Engineer: The target is a gamma-glutamylcyclotransferase family protein from Nocardia.

Target sequence: MHDRRDARTTPLFAYGTLRVDAVLRTLLGRIPDSTPDVLTGWRIARLPDRVYPGLVPAPAGSATGRLLTGLAAAEWTLLDRYEGDEYDLVPVTLASGTAAMVYVWNESAEGTEWLLDDFIATELSPYVERCASWLRHDRAGRRRADQGVRGGDGGI

Starting minibinder: MTVLEFLRSLGPEDMTDETIERIKRMLLAEGIKLTPLILQTLAAIGETAKMGDAQATQSILNILIVQAERALRELADAAEGRPPRRPRR

Folding the sequences together gives this model.
């Protein structure tokens, strides 16, 4: 129901795994143009049993990230499938004054900060492999749908 | 006036303790429970407003609106006997 037209022209603020060129290249096949920016009033939280983070309100906190520009409609659709139901895409104004969209965590999160350098050092290689595997499964699902094969997507 | 109409009418400068209490009452009046997530979001709005951080206050208000929209969809689905539905089709 939500109108996605504004999202297609609005940059994406990437604060977590989408800050990493290898992840972007794996999922999108390219590295979008970007500039650094900051979102105040939020923090980048560790999530239970996950290697990727969530953005949650934190009045004295801030989240450093990359403002990704020029995302195509198909790329937004892919990212929505990739992010899943645990994130909500919402509009924000960044510290620079720039309008952006951001994926905000809608479940519980840990009290500890998620750190990009720790992720790169210990999780990045297996994470990139998971992104590649996810994309192969996503593509295979679309080929089956194009051939009239019904998947197990019953909606929920 | 619905709670969504009220929330969408607000700016960061409006987020006094009185307004936050009014939001709580309006959510309850429409059947939305004050879950820990909603209460934490409201507390964060109040705190950023008192700090004078208008950008943070507005961004956290935006997620409260999404939380309320989700809660209302879930109530509507339950009233019709439908399971929760994904946002896209």
């Amino acid at each position: 129901m939500h109108d996605r037209r504004d999202a297609r022209t609005t940059p994406l603020f990437a604060y977590g795994t989408l800050r990493v060129d290898a992840v972007l290249r794996t999922l999108l096949g390219r590295i979008p143009d970007s500039t650094p920016d900051v979102l105040t009033g939020w923090r980048i939280a560790r999530l239970p049993d996950r290697v990727y983070p969530g953005l949650v309100p934190a009045p004295a906190g801030s989240a450093t990230g990359r403002l990704l520009t020029g995302l195509a409609a198909a790329e937004w659709t892919l990212l929505d499938r990739y992010e899943g139901d645990e994130y909500d895409l919402v509009p924000v104004t960044l510290a620079s004054g720039t309008a952006a969209m951001v994926y905000v965590w809608n479940e519980s999160a840990e009290g500890t900060e998620w750190l990009l350098d720790d992720f790169i050092a210990t999780e990045l290689s297996p994470y990139v492999e998971r992104c590649a595997s996810w994309l192969r499964h996503d593509r295979a699902g679309r080929r089956r749908a194009d051939q009239g094969v019904r998947g197990g997507d019953g909606g929920i | 006036m619905t709670v969504l109409e009220f929330l969408r009418s607000l700016g960061p400068e409006d987020m006094t303790d009185e307004t936050i209490e009014r939001i709580k009452r309006m959510l309850l009046a429409e059947g939305i429970k004050l879950t820990p997530l909603i209460l934490q979001t409201l507390a964060a709005i109040g705190e950023t407003a008192k700090m004078g951080d208008a950008q943070a206050t507005q961004s956290i208000l935006n997620i409260l609106i999404v939380q309320a929209e989700r809660a209302l969809r879930e109530l509507a689905d339950a009233a019709e006997g439908r399971p929760p539905r994904r946002p896209r089709r």

Analyst: All structures and binding effects here are computed, not measured, and may be mistaken.

Engineer: What does R70→K do to the binder?

Analyst: R70, on helix 4, forms a salt bridge with target D88. Predicted affinity holds level with lysine, so the starting design remains the current lead. K70 rests against D88 and keeps the bridge, as its positive charge allows.

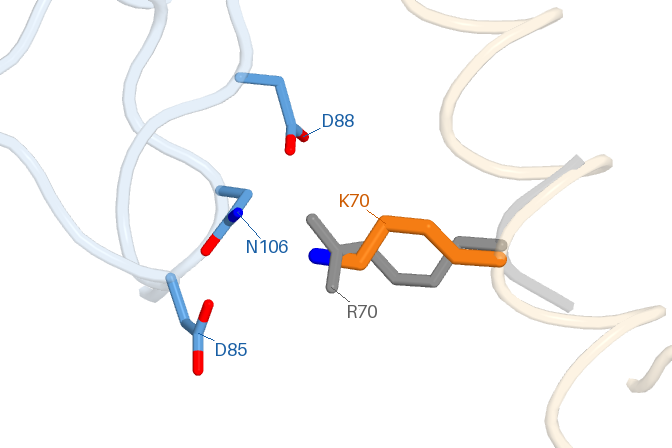
R70→K beside target D85, D88 and N106, with the old side chain gray, the new one orange and target residues blue. The close-ups each come from a single predicted structure, whose polar contacts are dashed; the description keeps to bonds found in a majority of the models.

Engineer: And P84→S?

Analyst: P84 is a loop residue with no stable target contact. The substitution is predicted to be tolerated, without gain, and is not kept. Serine finds no lasting partner either.

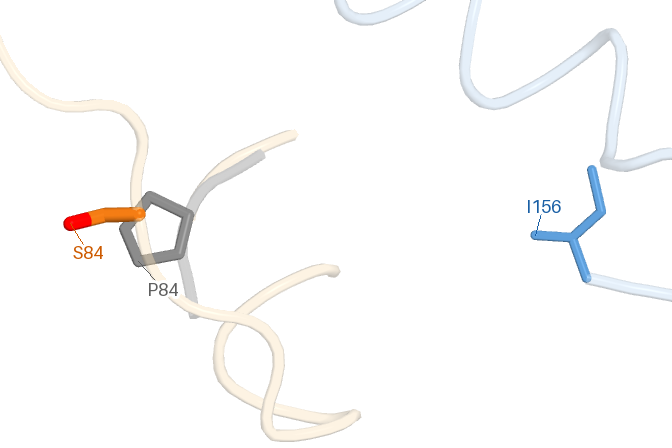
P84→S with target I156.

Engineer: What about I60→F?

Analyst: I60, on helix 4, sits against target W42 and P57. The variant is predicted to bind far worse and is dropped. It has no reliable modelled placement, so its contacts are unknown, but a rigid phenyl ring may be too bulky for this spot.

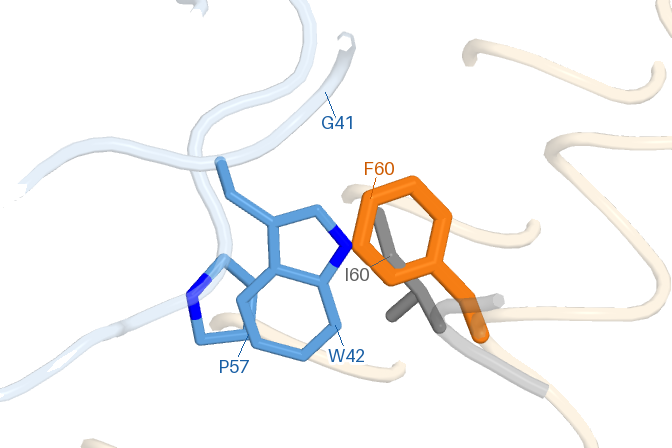
I60→F with target G41, W42 and P57.

Engineer: How does P83→M fare?

Analyst: P83 lies in a loop and has no consistent contact with the target. The variant is equivalent by the score, and the current lead stands. Methionine also fails to settle on the target, which probably explains the lack of effect.

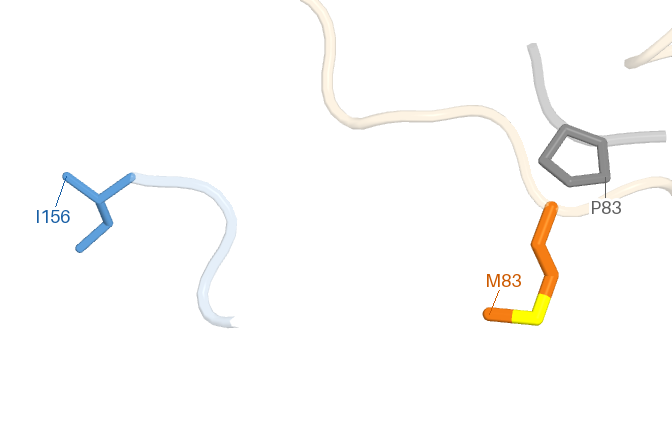
P83→M with target I156.

Engineer: What happens with D53→N?

Analyst: D53, in the loop between helices 3 and 4, hydrogen-bonds to target T40. Predicted affinity rises, and this variant becomes the current lead. N53 bonds to the same threonine, so the contacts do not explain the gain. One possibility is that a neutral amide sheds its surrounding water more easily than a charged carboxylate.

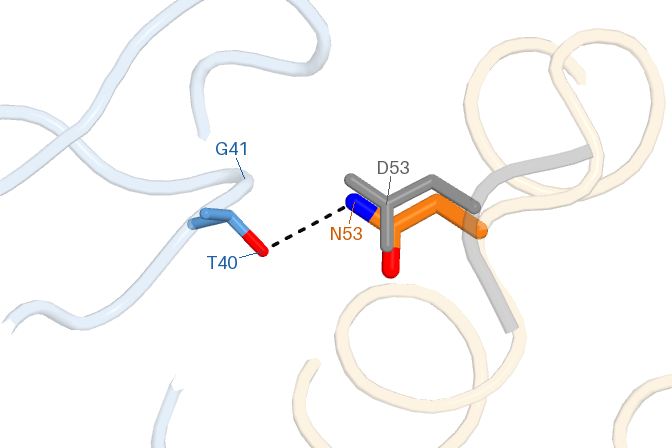
D53→N with target T40 and G41.

Engineer: With N53 in place, what does R70→P do?

Analyst: It replaces the helix 4 arginine that pairs with target D88. This is predicted to be severely damaging, so arginine stays. P70 has no persistent target contact. Besides losing the salt bridge, proline lacks the backbone hydrogen a helix needs, and may distort the segment carrying much of the interface.

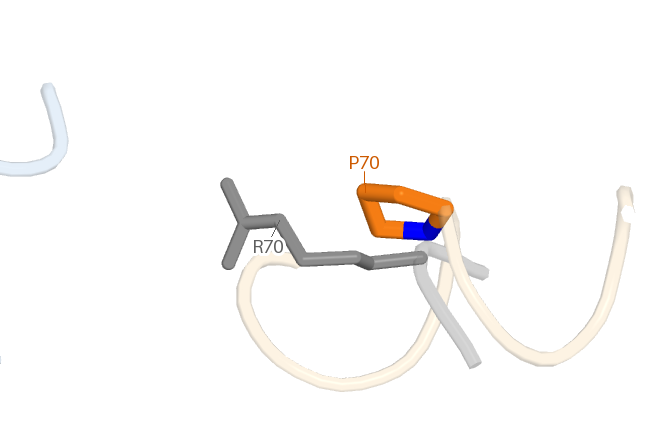
R70→P, with the old binder laid onto the new pose and no target residue near enough to draw.

Engineer: And A44→L?

Analyst: A44, on helix 3, lies against target P59. Predicted affinity falls sharply, and the substitution is discarded. No trustworthy bound arrangement emerges. Alanine's small methyl group probably permits a close approach that leucine obstructs.

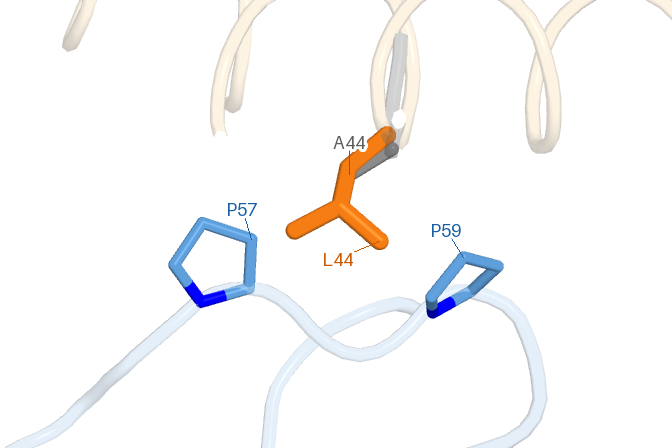
A44→L with target P57 and P59.

Engineer: What comes of Q55→M/I60→M/V66→Y?

Analyst: All three are on helix 4. Q55 touches target T93 and hydrogen-bonds to the backbone of target L94, I60 meets target W42 and P57, and V66 contacts target D88. The variant is far inferior by the score and is set aside. Its position on the target is uncertain. Methionine cannot reproduce glutamine's hydrogen bonding, and the other changes alter packing shapes, but the blame cannot be apportioned.

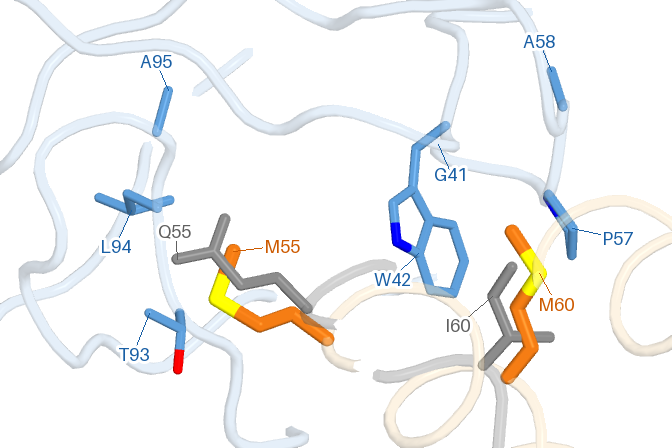
I60→M and Q55→M with target residues including W42, P57, T93 and L94.

Engineer: How about E47→Q/I60→N/V66→E?

Analyst: E47, on helix 3, leans on target P59, while I60 covers target W42 and P57 and V66 adjoins target D88. This combination is predicted to bind much worse, leaving the current lead unchanged. There is no dependable pose to inspect. Asparagine may be too polar for the hydrophobic patch, and glutamate may repel D88, though neither effect is isolated.

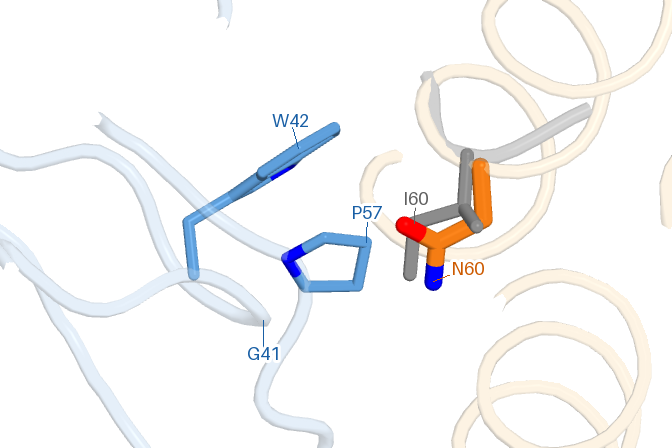
I60→N with target G41, W42 and P57, the variant laid onto the earlier design's pose.

Engineer: What does I63→L/V66→I/P87→Y give?

Analyst: On helix 4, I63 touches target W42 and V104, and V66 touches target D88. Binder P87, in a loop, has no regular partner. Predicted affinity rises greatly, and all three substitutions join N53 in the current lead.

L63 keeps both contacts and adds target P57 and V90. I66 reaches target V90 as well as D88, while binder Y87 remains unengaged. Elsewhere, binder S59 trades its hydrogen bond to target W42 for one to the backbone of target T93, binder N62 nestles against target P91, and binder R85 gains a salt bridge with target D85. Fuller hydrophobic packing across the target's strands is a plausible cause, but no single substitution can be credited.

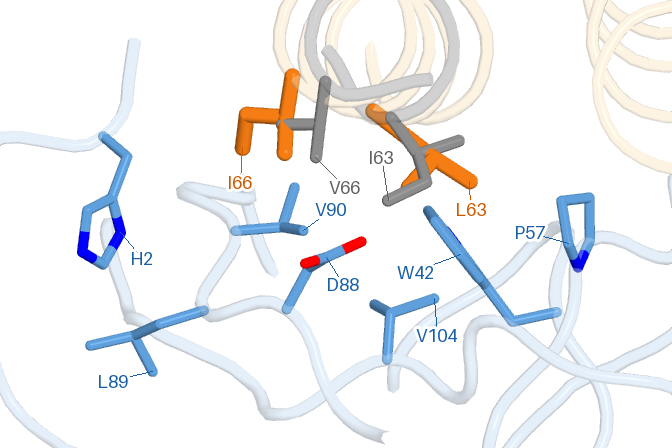
I63→L and V66→I with target residues including W42, P57, D88, V90 and V104.

Engineer: From there, what about L63→Y?

Analyst: L63 contacts target W42, P57, V90 and V104. Tyrosine is predicted to be tolerated but no better, so leucine stays. Y63 touches the same residues and adds a hydrogen bond to the backbone of target W105. There seems to be room for a ring, and the cost of burying its hydroxyl may offset the new bond.

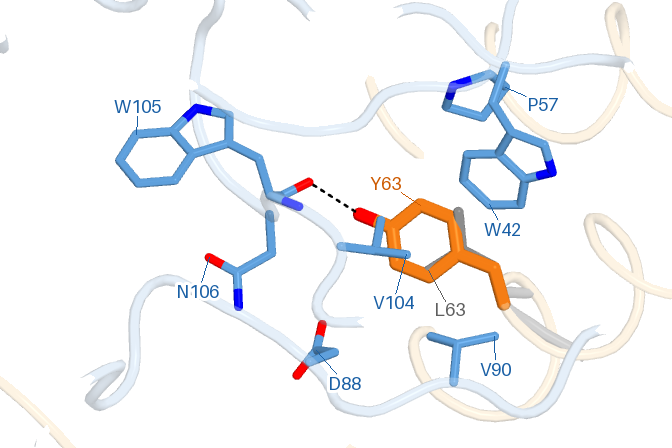
L63→Y with target residues including W42, P57, V90, V104 and W105.

Engineer: And A43→E/I66→V/Y87→R?

Analyst: Binder A43, on helix 3, and binder Y87 have no sustained target contacts, while I66 lies on target D88 and V90. Predicted affinity is essentially unchanged, and the variant is not adopted. E43 finds no partner, and V66 keeps both contacts. R87 meets target E86 and forms a salt bridge with target E107, but the bridge from binder R85 to target D85 disappears. These changes may cancel, or each may matter little.

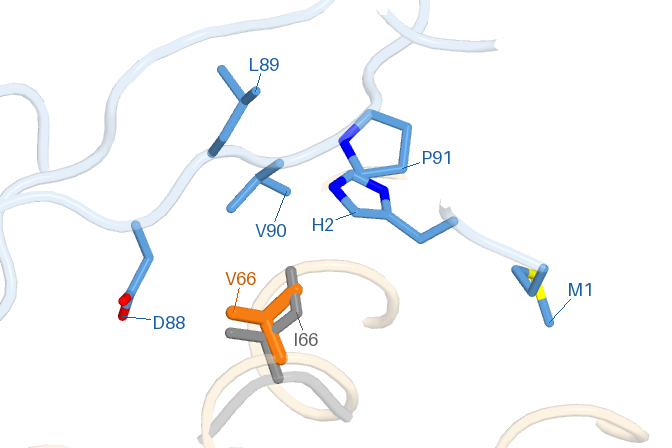
I66→V with target residues including D88, L89, V90 and P91.

Engineer: What is the effect of R85→Q?

Analyst: Binder R85 supplies that loop salt bridge to target D85. The variant is on a par by the score, so the current lead holds. Q85 only grazes the aspartate, suggesting that the bridge contributes little, as is common for charge pairs exposed to water.

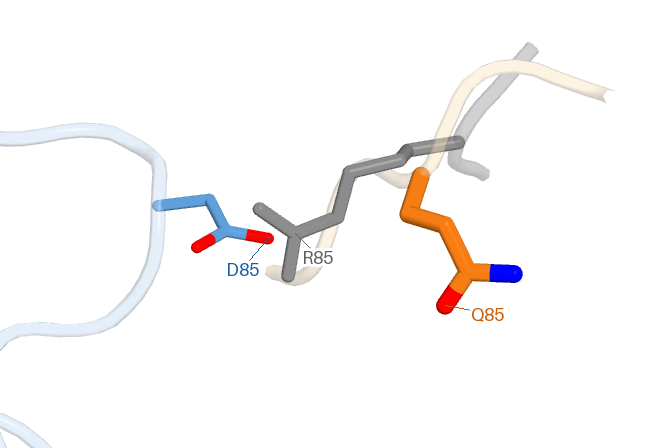
Binder R85→Q with target D85.

Engineer: How does M51→L/I60→V/I66→F compare?

Analyst: M51, on helix 3, touches target P59. I60 rests on target W42 and P57, and I66 on target D88 and V90. The variant is predicted to bind worse and is not kept. L51 and V60 retain those partners, and F66 even adds target L89 and P91, so the contacts do not account for the loss. Valine may fill its space less well, but either other substitution could be responsible.

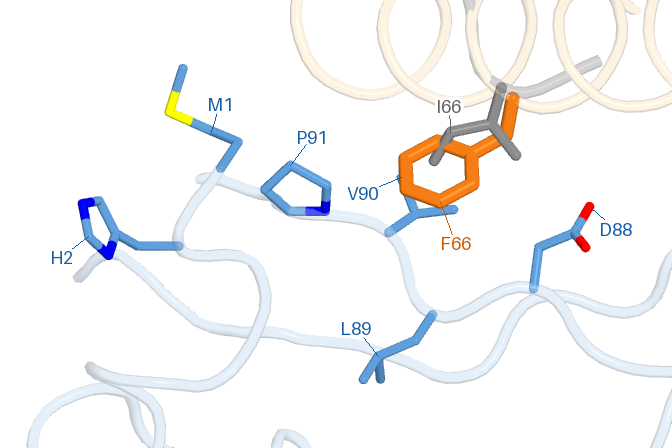
I66→F with target residues including D88, L89, V90 and P91.

Engineer: What happens with R70→S?

Analyst: R70 still pairs with target D88 in the current lead. Predicted affinity stays about the same, and serine is not carried forward. S70 makes no stable contact, so the bridge looks dispensable. That points to helix disruption as proline's problem, although that substitution belongs to an earlier lead.

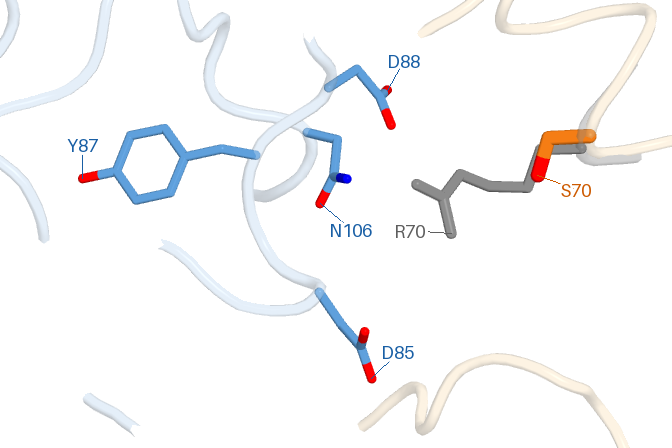
R70→S with target D85, Y87, D88 and N106.

Engineer: And R8→K?

Analyst: R8, on helix 1, does not consistently touch the target. The substitution is predicted to be neutral and is left out. Lysine preserves the charge and is likewise unengaged, so the interface probably feels little difference.

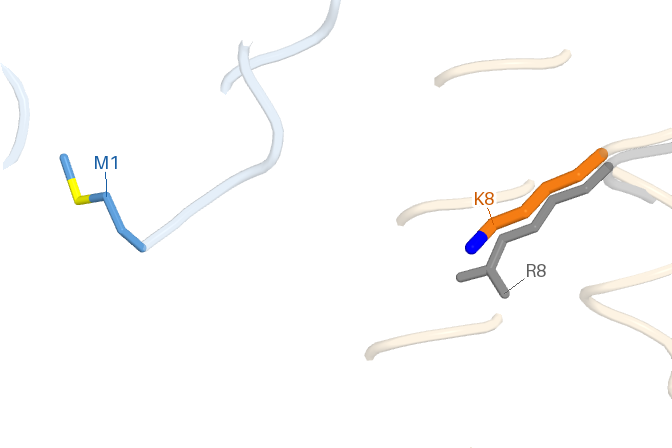
R8→K with target M1.

Engineer: What about R70→Y?

Analyst: Again the arginine bridging to target D88 is replaced. The variant is predicted to bind about as well, and the current lead stays. Y70 has no lasting target contact, and binder R85 also loses its bridge to target D85. Neither charge pair appears essential.

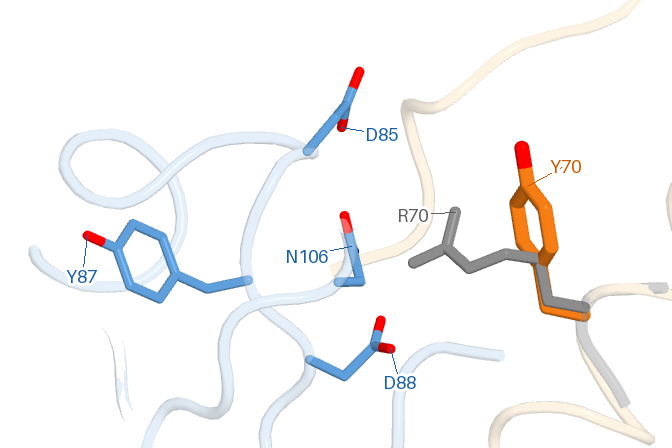
R70→Y with target D85, Y87, D88 and N106.

Engineer: Which design is best overall?

Analyst: The one carrying D53→N/I63→L/V66→I/P87→Y. It is predicted to bind far better than the starting design, with a confidently modelled interface.

Its sequence is: MTVLEFLRSLGPEDMTDETIERIKRMLLAEGIKLTPLILQTLAAIGETAKMGNAQATQSILNLLIIQAERALRELADAAEGRPPRRYRR

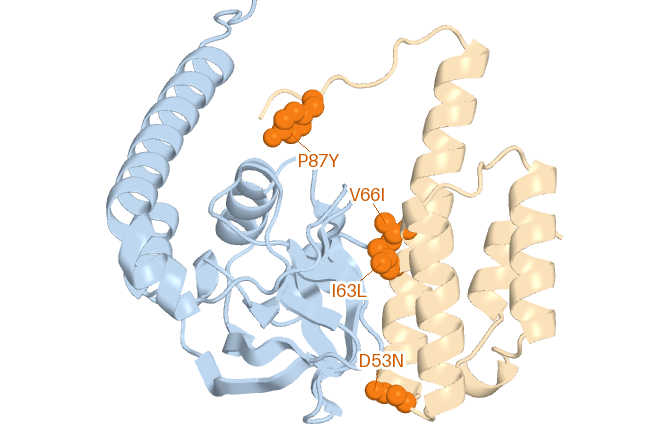
The whole final complex, with the target pale blue, the binder pale orange and side chains that differ from the start as orange spheres.

Engineer: What does this target want from a binder?

Analyst: The predictions favor an intact helix 4 laying well-fitted hydrophobic side chains over target W42, P57, V90 and V104. On the binder, that means isoleucine at 60, leucine or tyrosine at 63, and isoleucine or valine at 66. Around this core, binder S59 and N62 hydrogen-bond to the target backbone, and asparagine is preferred to aspartate at 53, facing target T40. Helix 3 meets target P59 through A44, E47, T48 and M51, with position 44 apparently needing to stay small.

The predictions argue against phenylalanine at 60, leucine at 44 and proline at 70. Every variant replacing I60 loses predicted affinity, though only phenylalanine appears alone. The salt bridges from binder positions 70 and 85 seem optional, and the substitutions at 8, 83 and 84 make little difference. Close fit around target W42 and P57 is expected to matter more than charge pairs at the edge.